# Mutations in a nanobody modelled against a PqqD family protein

The target is a PqqD family protein from Holdemanella.

Target sequence: MKLKDNFITHMSNGEQILVDVSGEFSGLIRNNESAARIVDCLKTETSVSKIVEQLSLEYEASNEELESAVKTVIDKLRSVGAIDE

Starting nanobody, numbered sequentially along the chain: QVQLQESGGGLVQAGGSLRLSCAASGTISSIENMGWYRQAPGKEREFVATIFSSGRIKYADSVKGRFTISRDNAKNTVYLQMNSLKPEDTAVYYCAVRERTGSSPLSGKQYWGQGTQVTVSS

Co-folded model of the target and the binder:
């Protein structure tokens, strides 16, 4: 799975702003630091398990907490059509 | 408002050493971790090392055994000792500090330095 190319990210004051430059999704997505890190992992072809492995180096959190956070971010991105399966 | 001041970058021959420093100043309520990331031209930013407030340390596999992270809590300063440098270590190195803003390690605000260039010649 991967973030679609027409969804671009921009960092502003420690938040990530995600916008659809195609205009099909007209909203803004604001991500905190950990959600932004998950989105950044999705800029290349990846999986839930690979993202969790990377995050386990950067955060002092359980695998269950990491997996839950990763799935939550991916589900939100799917709901706005941002994921290329 | 947190300010990060990096130093110690430069040009070095392969096999050489450099030591990076990063001092955090300004108003910050609680530090979750301090660490280093790097970005080579045309590549995504990658994790290098972090030291958590617990004292636990993590390294990327590519630098383990060659790089050592340490911290001076009294000065809110993090160091990266880089030994046995290779041309593939060439990148802009960014200091990163994560502020704790809630009870979860996944909540928080990350601050970045401006970056310091490290260039390793063959």
């Amino acid at each position: 799975m991967k973030l679609k190319d027409n969804f671009i990210t921009h960092m502003s004051n420690g938040e990530q702003i995600l916008v659809d430059v195609s205009g099909e999704f007209s909203g803004l997505i604001r991500n905190n630091e950990s959600a932004a890190r998950i989105v950044d992992c999705l800029k290349t072809e990846t999986s839930v398990s690979k993202i969790v492995e990377q995050l386990s180096l950067e955060y002092e959190a359980s695998n269950e907490e990491l997996e839950s956070a990763v799935k939550t971010v991916i589900d939100k991105l799917r709901s706005v059509g941002a994921i290329d399966e | 408002q947190v300010q990060l001041q990096e130093s110690g970058g430069g040009l070095v021959q392969a096999g050489g050493s450099l030591r990076l420093s990063c001092a955090a100043s300004g108003t910050i309520s609680s530090i979750e971790n301090m660490g280093w990331y790097r970005q080579a031209p045309g590549k995504e930013r990658e994790f290098v090392a972090t030291i958590f407030s617990s004292g636990r340390i993590k390294y990327a596999d590519s630098v383990k055994g060659r790089f050592t992270i340490s911290r001076d809590n009294a000065k809110n300063t993090v160091y990266l000792q880089m030994n046995s440098l290779k041309p593939e270590d060439t990148a802009v190195y960014y200091c990163a500090v994560r502020e704790r803003t809630g009870s979860s390690p996944l909540s928080g605000k990350q601050y970045w330095g401006q970056g310091t260039q490290v260039t390793v010649s063959s």

All structures and changes in binding described here come from computation, not measurement.

## Arginine 98 to phenylalanine

Mutating arginine 98 to phenylalanine in CDR3 is predicted to diminish binding greatly relative to the starting nanobody, the initial reference. Arg98 forms a salt bridge with target Glu33, hydrogen-bonds to the backbone of target Glu58 and packs against target Tyr59. Phenylalanine can supply neither polar interaction, and the mutant has no reliable pose.

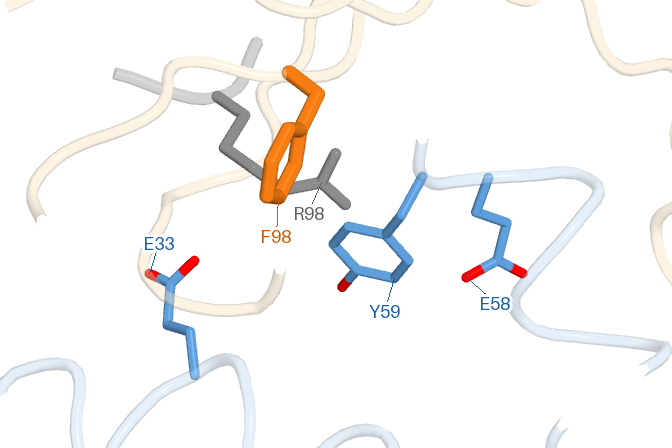
Arginine 98 (gray) to phenylalanine (orange), with target Glu33, Glu58 and Tyr59 (blue). Here and below, any dashes link polar atoms that lie close in one sampled model; a bond that most other predictions lack is treated as absent in the text.

## Arginine 98 to leucine

With arginine 98 changed to leucine, the nanobody is predicted to bind far more weakly. Its placement is again uncertain, suggesting that hydrophobic packing cannot replace arginine's charge and hydrogen bonding.

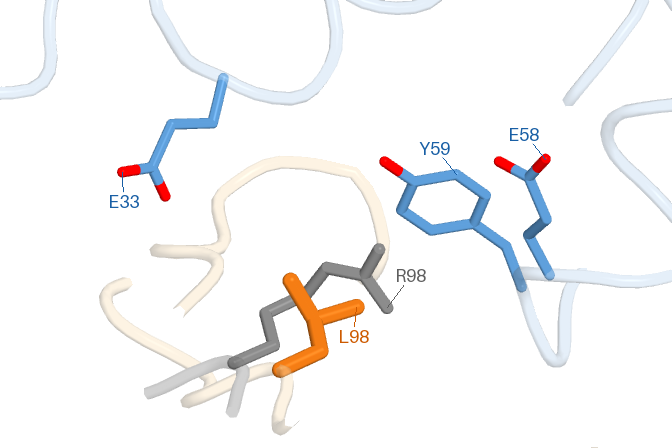
Arginine 98 to leucine, with target Glu33, Glu58 and Tyr59.

## Leucine 106 to phenylalanine, glycine 108 to threonine

Leucine 106 to phenylalanine with glycine 108 to threonine, both in CDR3, is predicted to diminish binding sharply. Leu106 makes a backbone hydrogen bond to target Ser34 and packs against target Ser34, Tyr59 and Glu65, while Gly108 grazes target Glu33. Added bulk at either position could crowd the loop, but no dependable pose shows this.

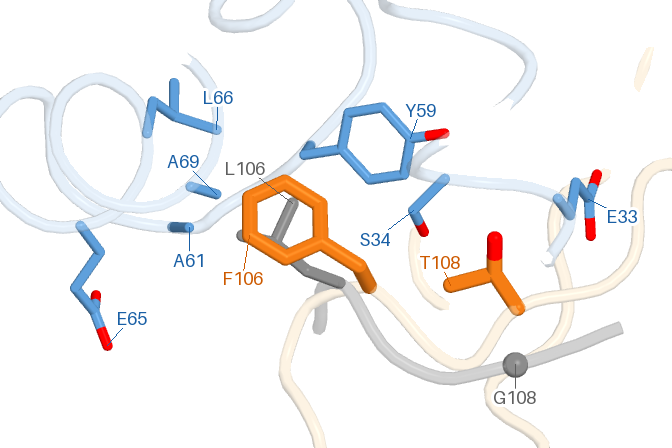
Leucine 106 to phenylalanine and glycine 108 to threonine, with target Glu33, Ser34, Tyr59 and Glu65.

## Arginine 56 to lysine

Arginine 56 to lysine, in CDR2, is predicted to boost binding, and this mutant becomes the reference. Arginine's salt bridge with target Glu60 dwindles to a marginal contact. Elsewhere, binder Glu44 gains a salt bridge with target Lys43 but also approaches the like-charged target Asp40. These mixed changes do not clearly explain the gain.

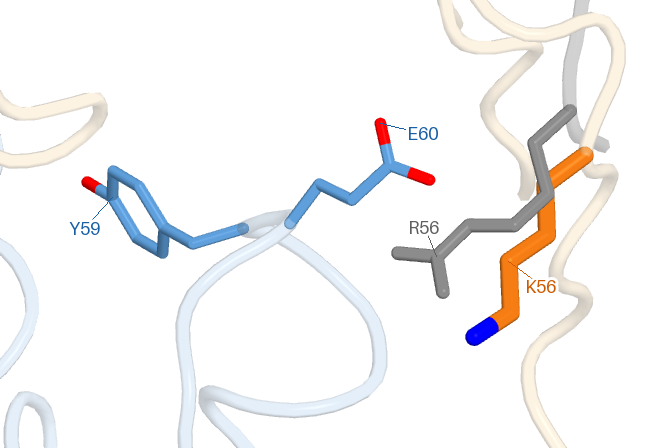
Arginine 56 to lysine, with target Tyr59 and Glu60.

## Tyrosine 59 to methionine, proline 105 to lysine

The mutant combining tyrosine 59 to methionine in CDR2 and proline 105 to lysine in CDR3 is predicted to bind more weakly. Met59 loses tyrosine's faint contact with target Leu57. Lys105 keeps proline's packing on target Glu60, adds a salt bridge to it and touches target Ala61. However, binder Glu44 loses its salt bridge, and Leu106 loses a contact with target Leu66. Proline's rigidity may matter more than the added charge, though either mutation could be responsible.

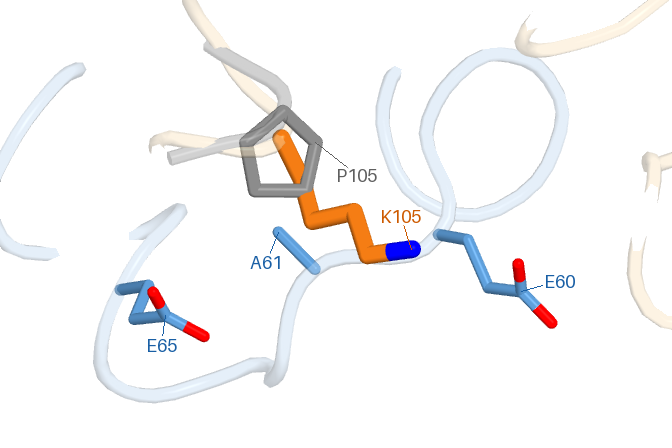
Proline 105 to lysine, with target Glu60, Ala61 and Glu65.

## Lysine 109 to arginine

Lysine 109 to arginine, in CDR3, leaves predicted binding essentially unchanged and is not retained. Neither side chain touches the target consistently, and the charge is preserved.

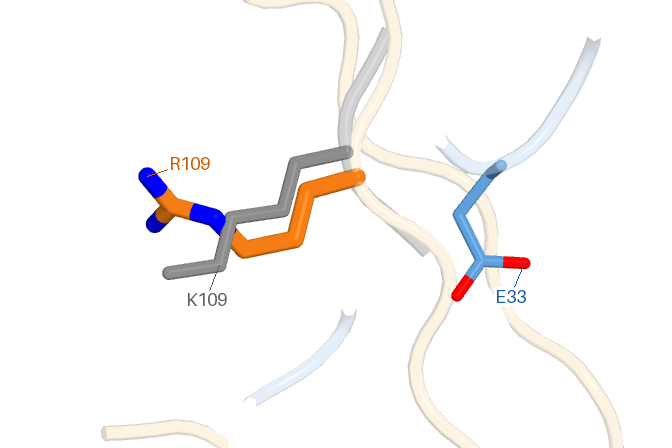
Lysine 109 to arginine, with target Glu33.

## Tyrosine 59 to glutamine, leucine 106 to isoleucine

Together, tyrosine 59 to glutamine and leucine 106 to isoleucine are predicted to diminish binding greatly. Gln59 has no stable target contact. Ile106 keeps the backbone hydrogen bond but no longer packs on target Leu66, perhaps because it branches closer to the backbone. Binder Phe52 also loses its packing on target Glu58, and binder Glu44 its salt bridge. New hydrogen bonds from binder Lys58 to the target backbone apparently do not compensate.

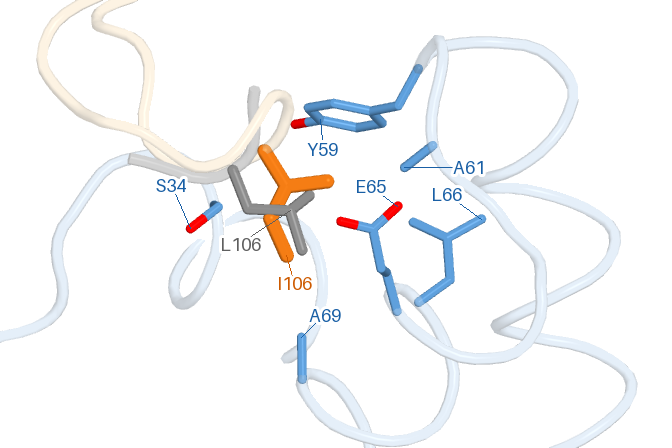
Leucine 106 to isoleucine, with target Ser34, Tyr59 and Leu66.

## Serine 103 to proline, lysine 109 to arginine

Pairing serine 103 to proline with lysine 109 to arginine gives a mutant predicted to bind more tightly, and both mutations enter the reference. Neither CDR3 position contacts the target steadily, before or after. Since Arg109 alone is neutral, the gain probably depends on Pro103, which may stiffen the loop in its bound shape.

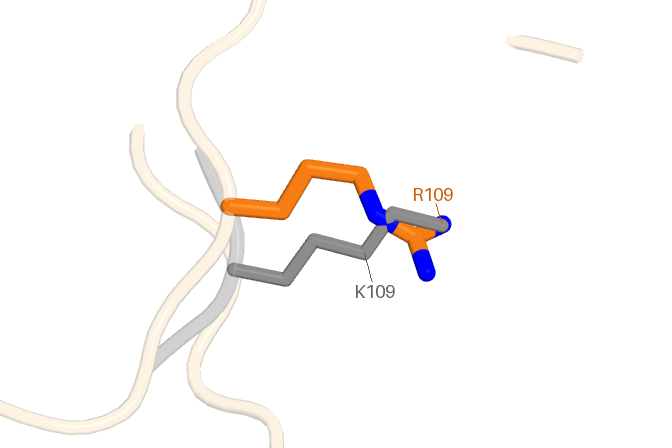
Lysine 109 to arginine, with no target residue near enough to be shown.

## Leucine 106 to phenylalanine, glutamine 110 to lysine

Leucine 106 to phenylalanine with glutamine 110 to lysine, in CDR3, is predicted to diminish binding severely. Phe106 extends its packing to target Ala61 and Ala69 but loses the backbone hydrogen bond to target Ser34. Lys110 trades glutamine's packing on target Glu33 for a salt bridge with target Glu58. Binder Arg98 and Ser104 lose their hydrogen bonds to target Glu58 and Glu65, respectively. The new contacts seem to come at the expense of the established polar network.

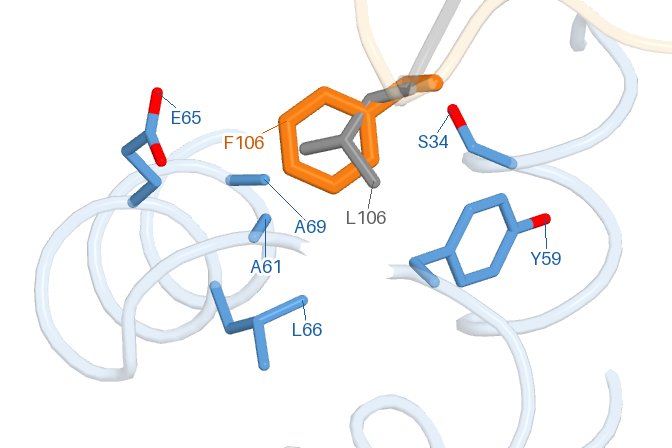
Leucine 106 to phenylalanine, with target Ser34, Tyr59, Ala61, Glu65, Leu66 and Ala69.

## Proline 105 to leucine, glycine 108 to asparagine

The mutant carrying proline 105 to leucine and glycine 108 to asparagine is predicted to bind much more weakly. Position 105 moves from target Glu60 and Ala61 onto target Tyr59, Leu66 and Ala69, while Asn108 only brushes the surface. Binder Arg98 loses its salt bridge and Ser104 its hydrogen bond. Replacing proline and glycine, both of which shape backbones, plausibly shifts the loop out of register.

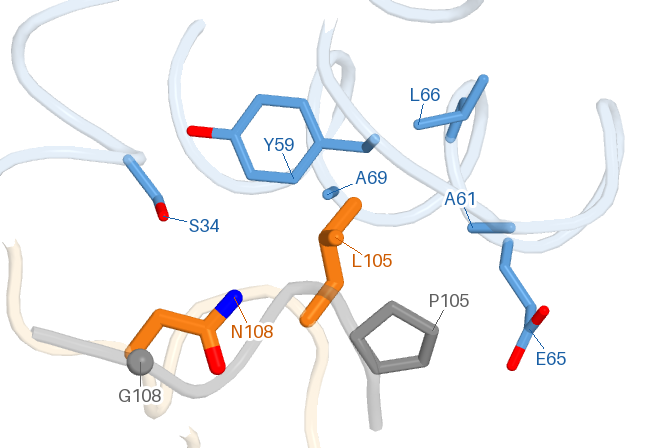
Proline 105 to leucine and glycine 108 to asparagine, with the earlier binder overlaid on the new pose beside target Tyr59, Leu66 and Ala69.

## Glutamate 32 to leucine, serine 107 to aspartate

Glutamate 32 to leucine in CDR1 with serine 107 to aspartate in CDR3 is predicted to boost binding, making this mutant the reference. Binder Glu32 lies near the like-charged target Glu60, whereas Leu32 is neutral and makes no lasting contact. Position 107 has no steady contact in either form, and Arg98 gains packing on target Glu33. Relief of repulsion is a plausible cause, but neither mutation is tested alone.

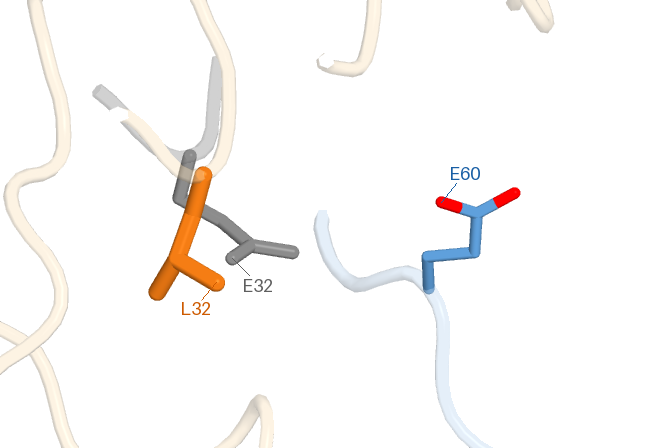
Glutamate 32 to leucine, with target Glu60.

## Arginine 98 to serine, leucine 106 to aspartate

Combining arginine 98 to serine and leucine 106 to aspartate is predicted to diminish binding drastically. No reliable pose emerges. Serine is uncharged and probably too short to reach arginine's partners, while aspartate puts a negative charge where leucine packs against target Tyr59 and Glu65.

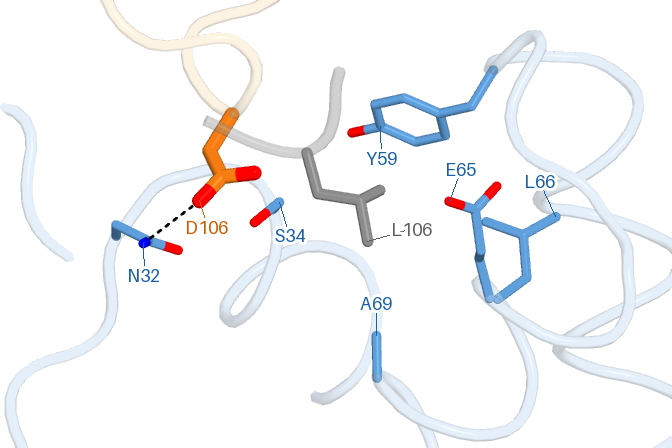
Leucine 106 to aspartate, with target Ser34, Tyr59 and Glu65.

## Leucine 106 to proline

With leucine 106 changed to proline, the nanobody is predicted to bind far more weakly. The pose is uncertain. Proline lacks both leucine's reach and a backbone NH, so it probably compromises the packing and the hydrogen bond to target Ser34.

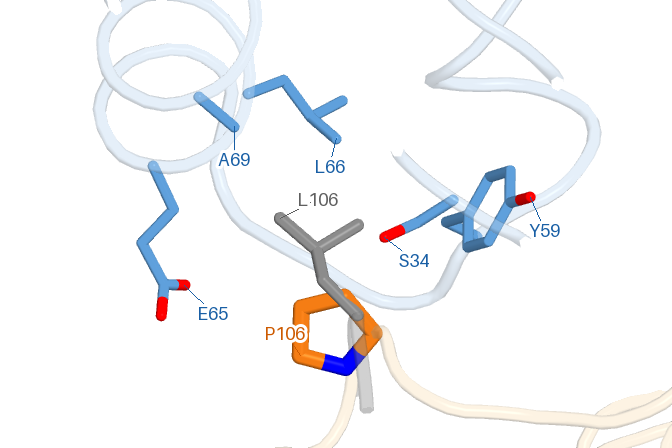
Leucine 106 to proline, with target Ser34, Tyr59 and Glu65.

## Tyrosine 59 to phenylalanine

Predicted binding stays about level when binder tyrosine 59 is changed to phenylalanine, so the reference stands. Both rings only skim target Leu57, and the hydroxyl appears dispensable.

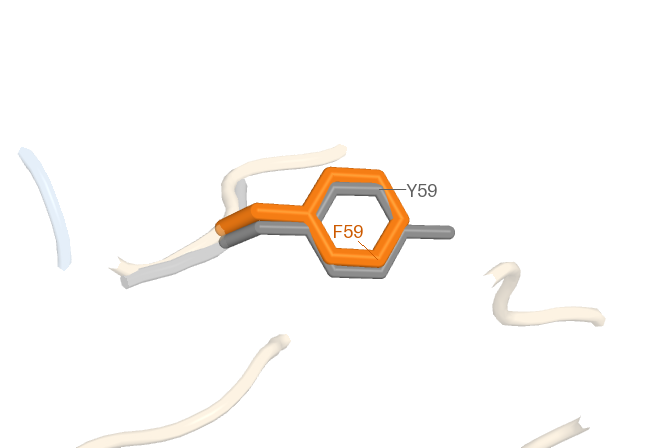
Tyrosine 59 to phenylalanine, with no target residue near enough to be shown.

## Phenylalanine 52 to asparagine, lysine 58 to asparagine

Phenylalanine 52 to asparagine with lysine 58 to asparagine, both in CDR2, is predicted to diminish binding. Phe52 lies across target Glu58, Tyr59 and Glu60, whereas Asn52 reaches only Glu60, forming a hydrogen bond as binder Ser54 loses its own. Asn58 keeps lysine's packing on target Leu57 and adds a hydrogen bond to its backbone. The new polar contacts may be a poor exchange for the ring's broad coverage or lysine's charge.

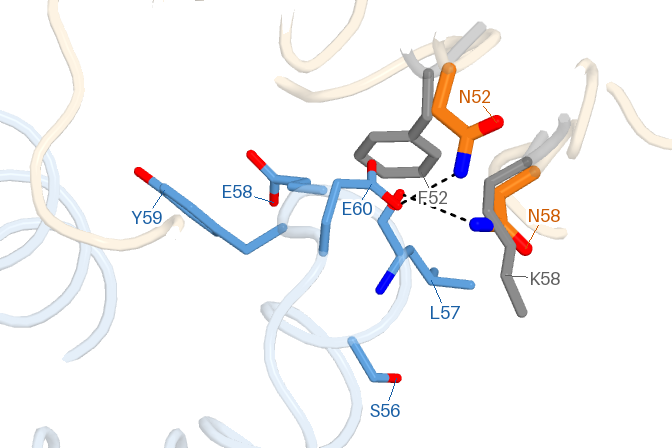
Phenylalanine 52 and lysine 58 to asparagine, with target Leu57, Glu58, Tyr59 and Glu60.

## Phenylalanine 52 to glutamine, arginine 98 to asparagine

The mutant with phenylalanine 52 to glutamine and arginine 98 to asparagine is predicted to bind much more weakly. It cannot be placed with confidence. Both the aromatic packing and the salt bridge to target Glu33 are forfeited, and the other Arg98 mutants suggest that losing arginine could suffice.

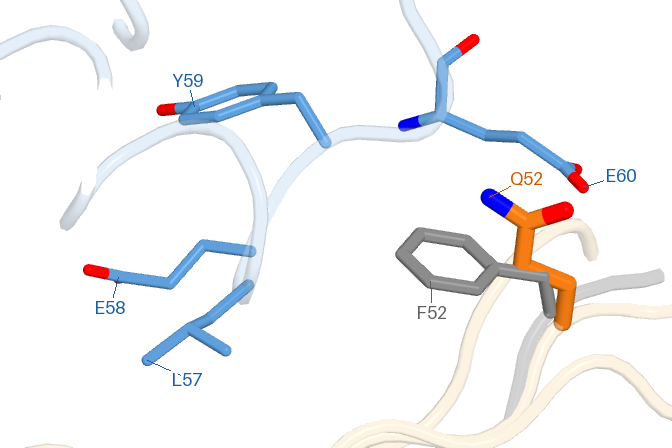
Phenylalanine 52 to glutamine, overlaid on the earlier design's pose beside target Glu58, Tyr59 and Glu60.

## The resulting design and the target's preferences

The best design carries Leu32, Lys56, Pro103, Asp107 and Arg109. It has a confidently modelled interface and is predicted to bind far more tightly than the starting nanobody.

Final sequence: QVQLQESGGGLVQAGGSLRLSCAASGTISSILNMGWYRQAPGKEREFVATIFSSGKIKYADSVKGRFTISRDNAKNTVYLQMNSLKPEDTAVYYCAVRERTGPSPLDGRQYWGQGTQVTVSS

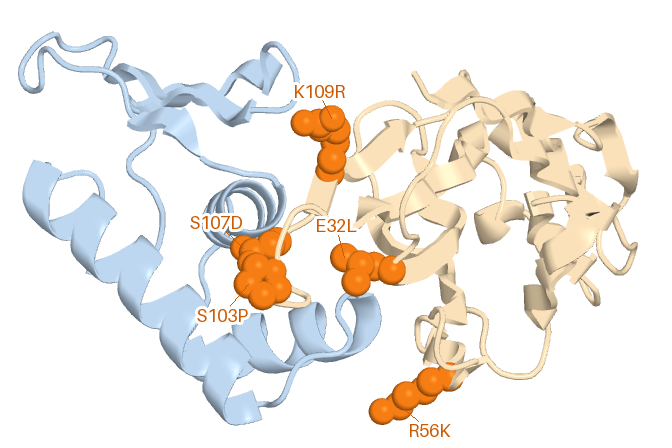
The final complex, with the target pale blue, the binder pale orange and side chains that differ from the start as orange spheres.

On this acidic surface, the predictions favor keeping binder Arg98 to bridge target Glu33 and the Glu58 backbone, and Leu106 to pack on target Ser34, Tyr59 and Glu65. With less direct evidence, they favor an aromatic ring at binder position 52, proline at 105 and glycine at 108. Binder Tyr37, Ser54 and Ser104, never mutated, supply hydrogen bonds to target Glu58, Glu60 and Glu65, respectively, while binder Phe47, Lys58 and Gln110 add packing.

The predicted gains arise around this core, in mutants with lysine at 56, proline at 103 and no acidic side chain at 32. The predictions argue against replacing Arg98 or Leu106, and against adding salt bridges or bulk that displace the existing CDR3 contacts.